The target is a thiamine-binding protein domain-containing protein from Cellvibrionales, possibly a single domain of it.

Target sequence: MQVTIDVSMYPFDKEFKAPIKKFISKINLHKDLEIETFPTSTVVQGDYWEAMEAIKDTISLCNDPPEKAVYVLKVIPDYEAM

Starting nanobody, numbered sequentially along the chain: QVQLQESGGGLVQPGGSLRLSCAASGRILIDSLMSWFRQAPGKEREFVATALGLIPATFYADSVQGRFTVSRDNAKNTVYLQMNSLKPEDTAVYYCAISQYEEYEGLEYYWGQGTQVTVSS

Modelled complex:
Amino acid sequence: MQVTIDVSMYPFDKEFKAPIKKFISKINLHKDLEIETFPTSTVVQGDYWEAMEAIKDTISLCNDPPEKAVYVLKVIPDYEAM
Amino acid sequence: QVQLQESGGGLVQPGGSLRLSCAASGRILIDSLMSWFRQAPGKEREFVATALGLIPATFYADSVQGRFTVSRDNAKNTVYLQMNSLKPEDTAVYYCAISQYEEYEGLEYYWGQGTQVTVSS
């Protein structure tokens, strides 16, 4: 199943840019997905299980050491935005 | 153009309570986070609590969990901080903040001027 996922990260830190840049850098290591970053979000497109696993792994990596943040995901099944 | 004004600070004895309010004006997005931060003398500004706009979810720093309650009124664009069981280490200037994504600028933080909370006998 193809999926498009829109991810927005809200760090609970006044120094919010570094955590967001870390997320962007790490999610882009997943070369089997189409990934594009916009001012308001990062869009991840590809196979559903691979996309969800990439997001799961990237959030886990970014929370080591712990980084308090909210991640908002909009998941669109059977859709290709890119 | 987002503007924030805190109120409700003051002097209180240890174990006491205070309620802070923060009124926001300007274009406040429903998916924004409305948060409280604090800054004690000689320390960096630190996270205290946040309230989401889209769902009634709240988050707290470990140091205030169970003692502080954040709440948000979307109709009034106002966030509150109920502070119970106050300790001397809660003494700080408390800042209201809104974080929201702007179309071309990305995530932006908007800050109030702060309100002083002093916990002393």

All structures and binding outcomes here are predictions, with no measured affinities behind them.

## Trial 1: positions 59 and 103

Phe59Ile in CDR2 and Glu103Ile in CDR3 are together computed to be unfavorable against the starting design, which is the first baseline. The pair removes an aromatic ring and a negative charge from the binder. Neither design has a reliably modelled position on the target, so contacts cannot explain the result.

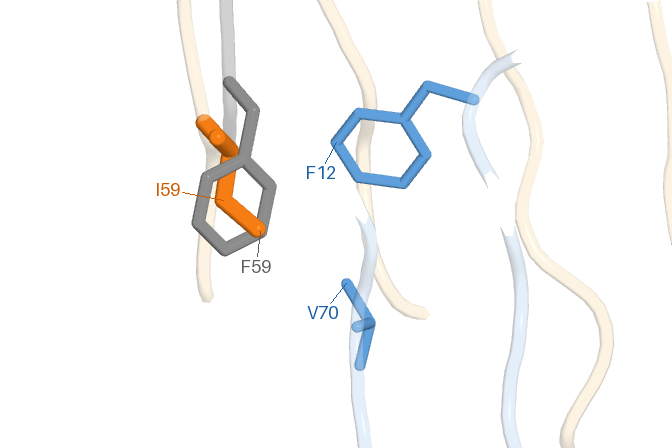
Phe59Ile near target Phe12 and Val70, with the old side chain in gray, the new one in orange and target residues in blue. The close-ups each come from a single predicted structure, whose polar contacts are dashed; a bond that most other predictions lack is treated as absent in the text.

## Trial 2: position 102

Glu102Asp, in CDR3, leaves predicted affinity about the same. The shorter side chain keeps its charge and only grazes the target's loop residues Pro39 and Thr40. The baseline has no dependable contacts to compare with, and the change is not kept.

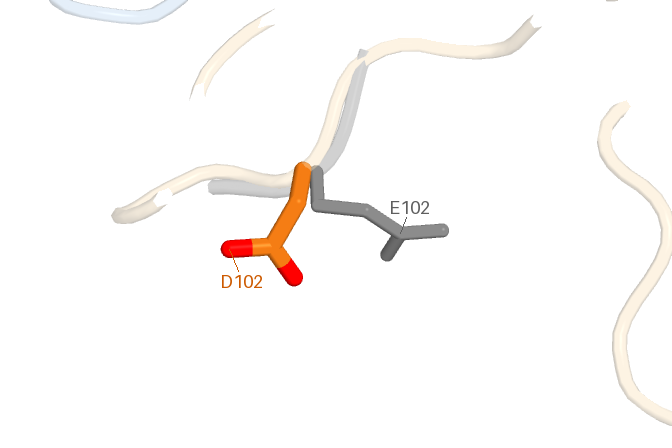
Glu102Asp, with no target residue close enough to be drawn.

## Trial 3: position 101

With Tyr101Trp in CDR3, predicted affinity is lower. Tryptophan is still aromatic, but it is bulkier and lacks tyrosine's hydroxyl. The binding mode is uncertain before and after, so it is unclear which difference matters. Tyr101 stays.

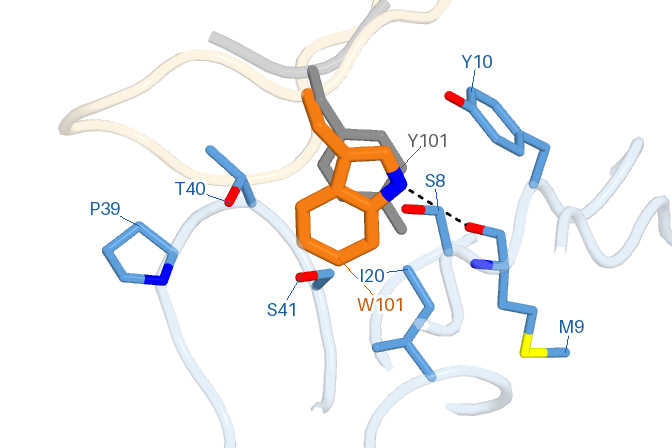
Tyr101Trp among target residues including Met9, Tyr10, Ile20 and Thr40.

## Trial 4: position 101

Tyr101Gly is computed to be unfavorable. Glycine removes the side chain and makes the CDR3 backbone more flexible. Either effect could carry a cost, but with no trustworthy model of the complex this is only an inference. The baseline is unchanged.

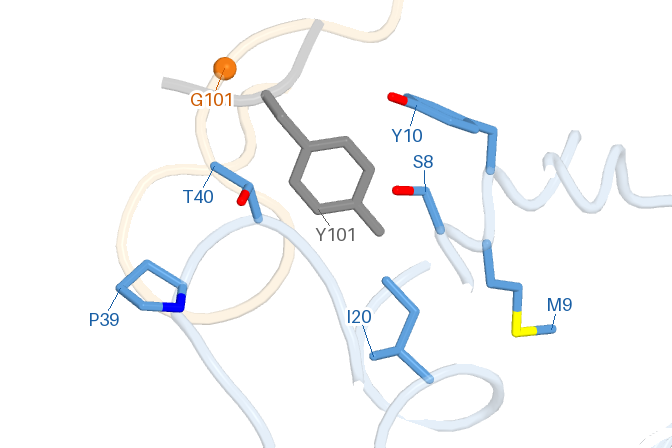
Tyr101Gly with target residues including Met9, Tyr10, Ile20 and Pro39.

## Trial 5: position 101

Tyr101Arg lowers predicted affinity and is dropped. A flexible, positively charged chain replaces the ring, and the binder's placement remains unresolved. Larger, smaller and charged replacements have all fared worse, suggesting that this position needs something particular to tyrosine.

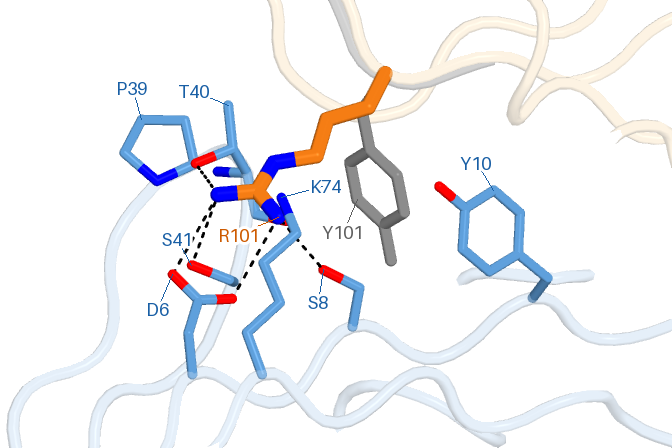
Tyr101Arg near target residues including Asp6, Tyr10, Thr40 and Lys74.

## Trial 6: positions 31 and 50

Asp31Glu in CDR1 and Thr50Ser in CDR2 are computed to be roughly neutral as a pair. Both are conservative: one lengthens an acidic side chain and the other removes a methyl group. No reliable contacts emerge, and neither change is carried forward from this trial.

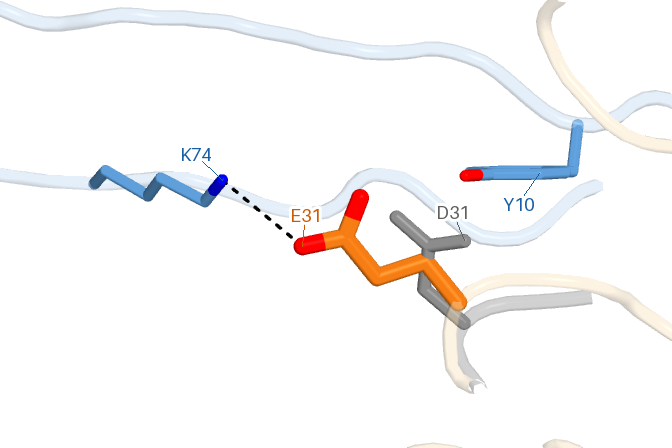
Asp31Glu beside target Tyr10 and Lys74.

## Trial 7: position 33

For Leu33Gly, in CDR1, predicted affinity is lower. The binder gives up a hydrophobic side chain and gains backbone freedom. Neither version settles convincingly on the target, so no specific lost contact accounts for the drop. The starting design remains the baseline.

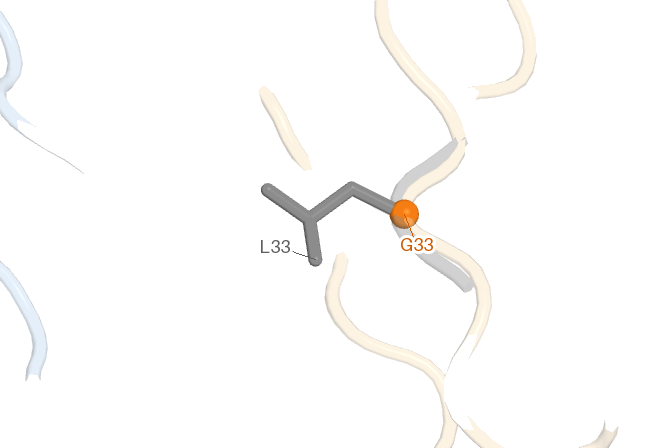
Leu33Gly, with the old binder laid onto the new pose and no target residue near enough to be drawn.

## Trial 8: position 109

Tyr109Met, in CDR3, is computed to be strongly favorable. The binder's position is uncertain with tyrosine here, but with methionine it is well defined, and Met109 rests against the target's loop residues Lys14 and Phe16. A slim, flexible, nonpolar side chain can adapt to both a phenyl ring and the hydrocarbon stem of a lysine, perhaps where a rigid tyrosine cannot. This variant becomes the baseline.

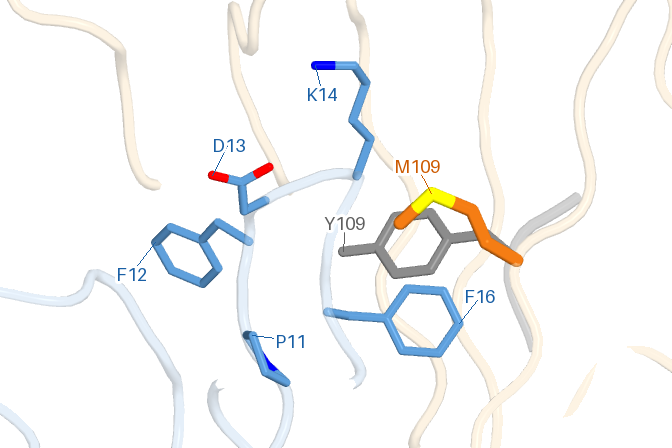
Tyr109Met against the target stretch from Pro11 to Lys14, along with Phe16.

## Trial 9: position 106

Gly106Tyr, in CDR3, gives much lower predicted affinity. In the baseline, Gly106 only brushes target Pro39, and with tyrosine the complex can no longer be modelled reliably. There may be no room for a ring, or the loop may need a backbone shape that glycine adopts most easily. Gly106 is retained.

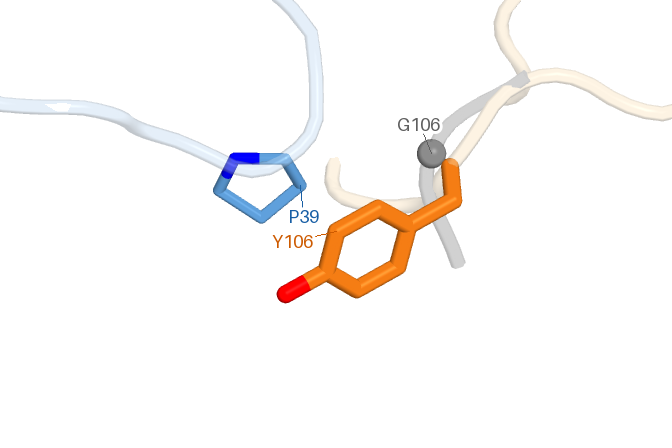
Gly106Tyr next to target Pro39.

## Trial 10: positions 50 and 104

The combination of Thr50Met in CDR2 and Tyr104His in CDR3 is computed to be strongly unfavorable. In the baseline, Thr50 sits against target Phe12, while Tyr104 makes only glancing contact with target Pro39. The variant has no well-defined binding mode. Methionine might crowd Phe12, or histidine might alter CDR3, but the two effects cannot be separated. Both changes are discarded.

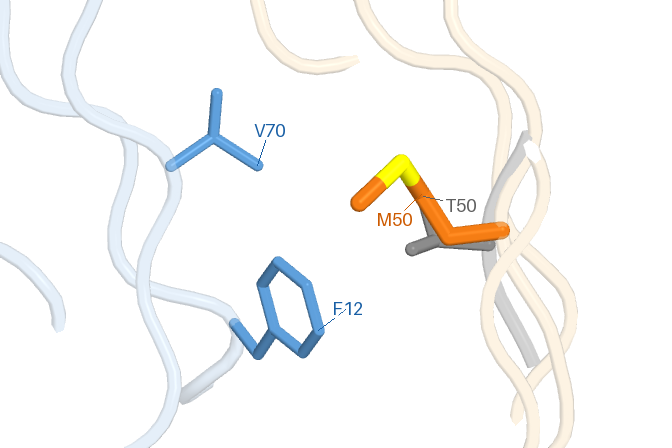
Thr50Met near target Phe12 and Val70.

## Trial 11: position 33

Predicted affinity is far lower with Leu33Asn, in CDR1. The baseline's Leu33 lies against the target's aromatic Tyr10 and Phe12, whereas the asparagine variant cannot be placed with confidence. Asparagine is similar in size but polar. Taken with the glycine result, this suggests that the position needs a hydrophobic side chain to cover those rings. Leu33 stays.

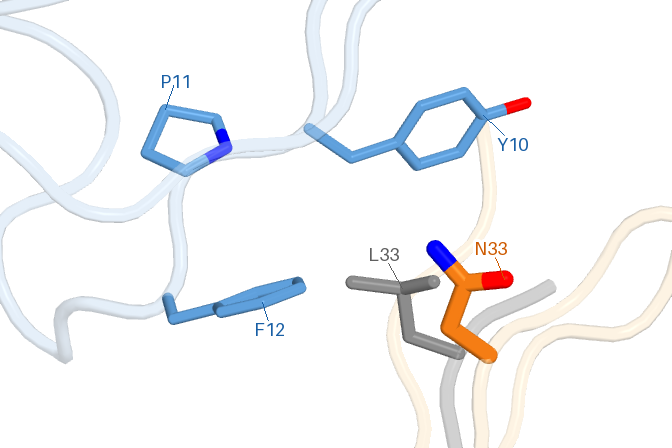
Leu33Asn beside target Tyr10, Pro11 and Phe12.

## Trial 12: positions 31 and 107

Asp31Glu in CDR1 and Leu107Pro in CDR3 together give higher predicted affinity, and both enter the baseline. Asp31 makes a backbone hydrogen bond to target Tyr10, a residue that Glu31 now only skims. Leu107 contacts target Tyr10, Phe16 and Ile20, and Pro107 keeps the last two.

The gains appear elsewhere in CDR3. Binder Ser99 now meets target Phe16, binder Tyr101 reaches target Ile20, and binder Glu108 forms a salt bridge with Lys17 on the target's helix. Framework Arg45 loses its contact with target Lys14. Proline may stiffen CDR3 in a shape that seats its neighbors better, though this trial isolates neither change.

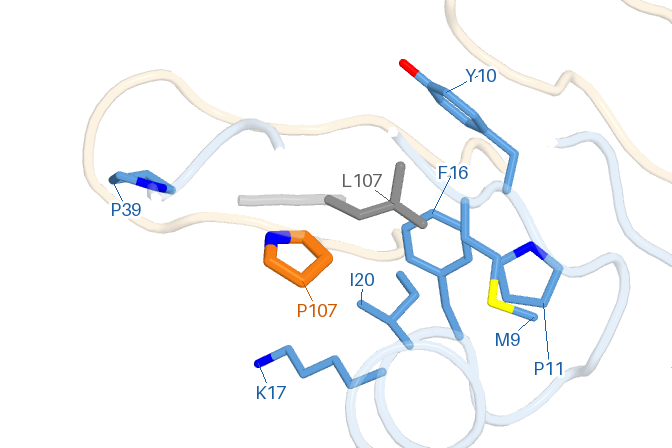
Leu107Pro among target residues including Tyr10, Phe16, Lys17 and Ile20.

## Trial 13: position 52

Leu52Tyr, in CDR2, is computed to be favorable. Leu52 packs against Val70 on a target strand, while Tyr52 has only marginal contact with target Tyr10 and Val72, so its own contacts do not explain the gain. However, binder Glu31 now makes a backbone hydrogen bond to target Tyr10 and a salt bridge with target Lys74. The larger ring may help indirectly by shifting how neighboring CDR1 sits. Tyr52 joins the baseline.

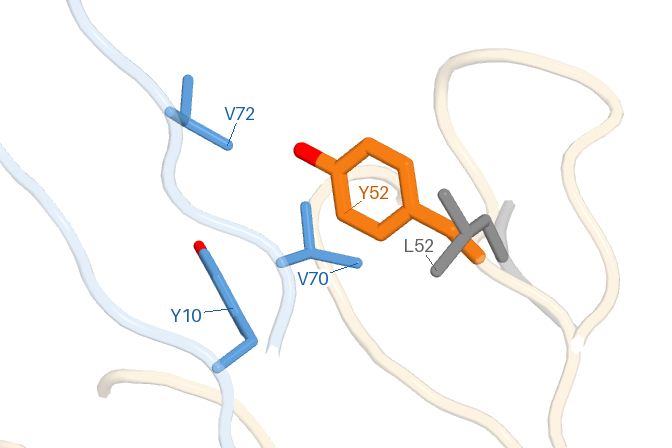
Leu52Tyr with target Tyr10, Val70 and Val72.

## Trial 14: position 101

Tyr101Ala, in CDR3, lowers predicted affinity sharply. In the baseline, Tyr101 hydrogen bonds to the backbone of target Met9 and packs against target Met9, Tyr10, Ile20 and Thr40, spanning strand, helix and loop. With alanine, the binding mode becomes uncertain. A methyl group can neither fill that space nor make a side-chain hydrogen bond, which probably explains the loss. The change is not kept.

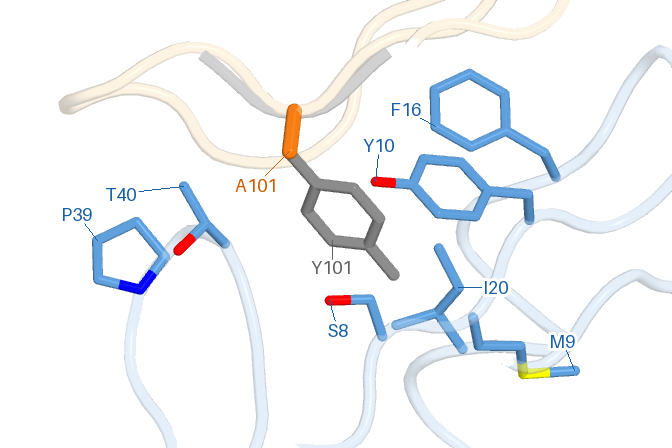
Tyr101Ala among target residues including Met9, Tyr10, Ile20 and Thr40.

## Trial 15: positions 101 and 108

Tyr101Arg with Glu108Gly, both in CDR3, is computed to be highly unfavorable, and the baseline stands. The pair removes the tyrosine that anchors at target Met9 and the acid that pairs with target Lys17, and no dependable model of the complex remains. It also makes the binder more positive near a target lysine. Arginine alone lowered predicted affinity in trial 5, but the separate cost of Glu108Gly is unknown.

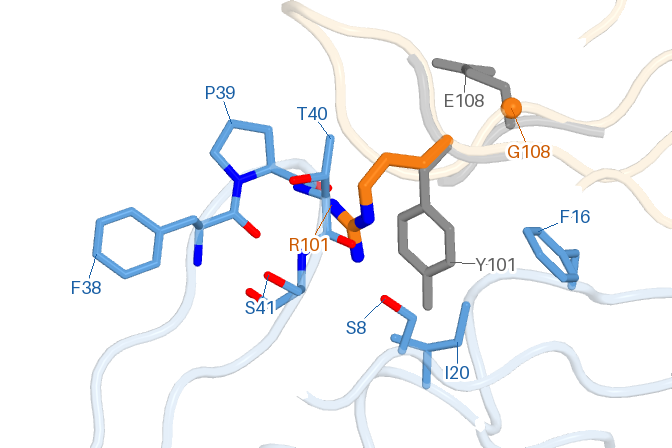
Tyr101Arg and Glu108Gly, with the variant laid onto the earlier design's pose, near target residues including Phe16, Ile20, Pro39 and Thr40.

## Trial 16: positions 31 and 101

With Glu31Asp in CDR1 and Tyr101His in CDR3, predicted affinity is much lower. Asp31 keeps the backbone hydrogen bond to target Tyr10 but loses the salt bridge with target Lys74, plausibly because it is too short. His101 keeps the hydrogen bond to the target's Met9 backbone and still packs against target Tyr10 and Thr40, but no longer against Met9 or Ile20.

Preserving the hydrogen bonds is therefore not enough in this model. Charge pairing and hydrophobic coverage may both matter, in unknown proportions. Neither change is kept.

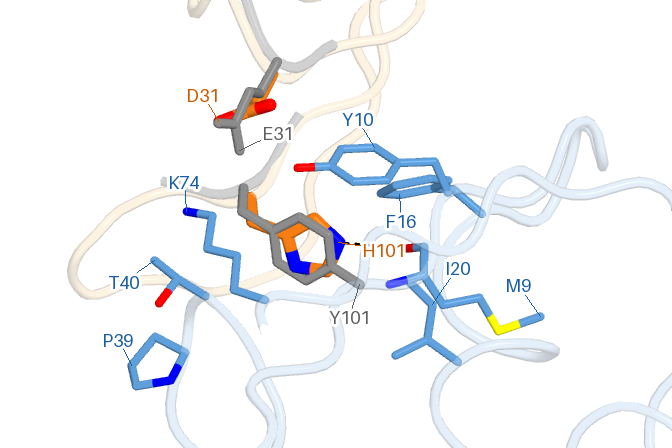
Tyr101His and Glu31Asp with target residues including Met9, Tyr10, Ile20 and Lys74.

## The final design

The best design overall is the baseline from trial 13, carrying Asp31Glu, Leu52Tyr, Leu107Pro and Tyr109Met. Its predicted affinity is far higher than the starting design's, and its interface is modelled with confidence.

Final sequence: QVQLQESGGGLVQPGGSLRLSCAASGRILIESLMSWFRQAPGKEREFVATAYGLIPATFYADSVQGRFTVSRDNAKNTVYLQMNSLKPEDTAVYYCAISQYEEYEGPEMYWGQGTQVTVSS

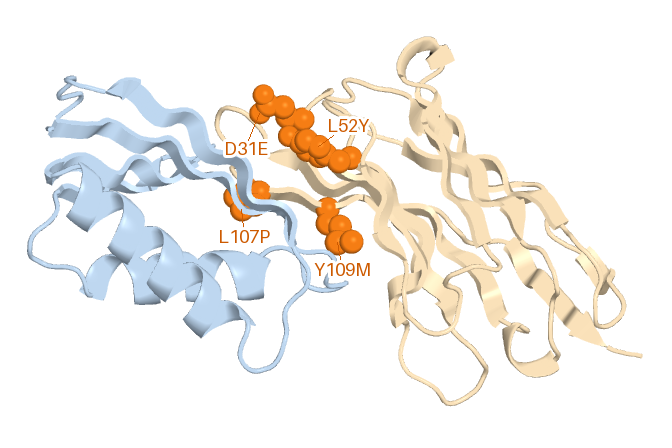
The whole final complex, with the target in pale blue, the binder in pale orange and side chains that differ from the start as orange spheres.

## What the target wants

The predictions favor a hydrophobic center with acidic residues around it. Binder Tyr101 combines a backbone-directed hydrogen bond at target Met9 with packing that extends to target Ile20, and no replacement tried matches it. Target Phe12 is surrounded by binder Leu33, Phe47, Thr50 and Phe59, with Leu33 also covering target Tyr10 and Phe59 reaching target Val70. Target Phe16 is met by binder Ser99, Pro107 and Met109, where flexible, nonpolar methionine is strongly preferred to tyrosine.

Target lysines are paired with binder glutamates: Lys74 with Glu31, Lys17 with Glu108, and Lys14 with framework Glu44. Binder Phe37, Met109 and Trp111 also pack against that last lysine. Tyrosine at binder position 52 is favored over leucine, apparently for its indirect effect.

The predictions argue against replacing binder Tyr101, putting glycine or a polar side chain at position 33, or adding a bulky ring at position 106. Thr50Met and the shortening or removal of the glutamates at 31 and 108 also call for caution, although each is computed to be unfavorable only in combination with another change.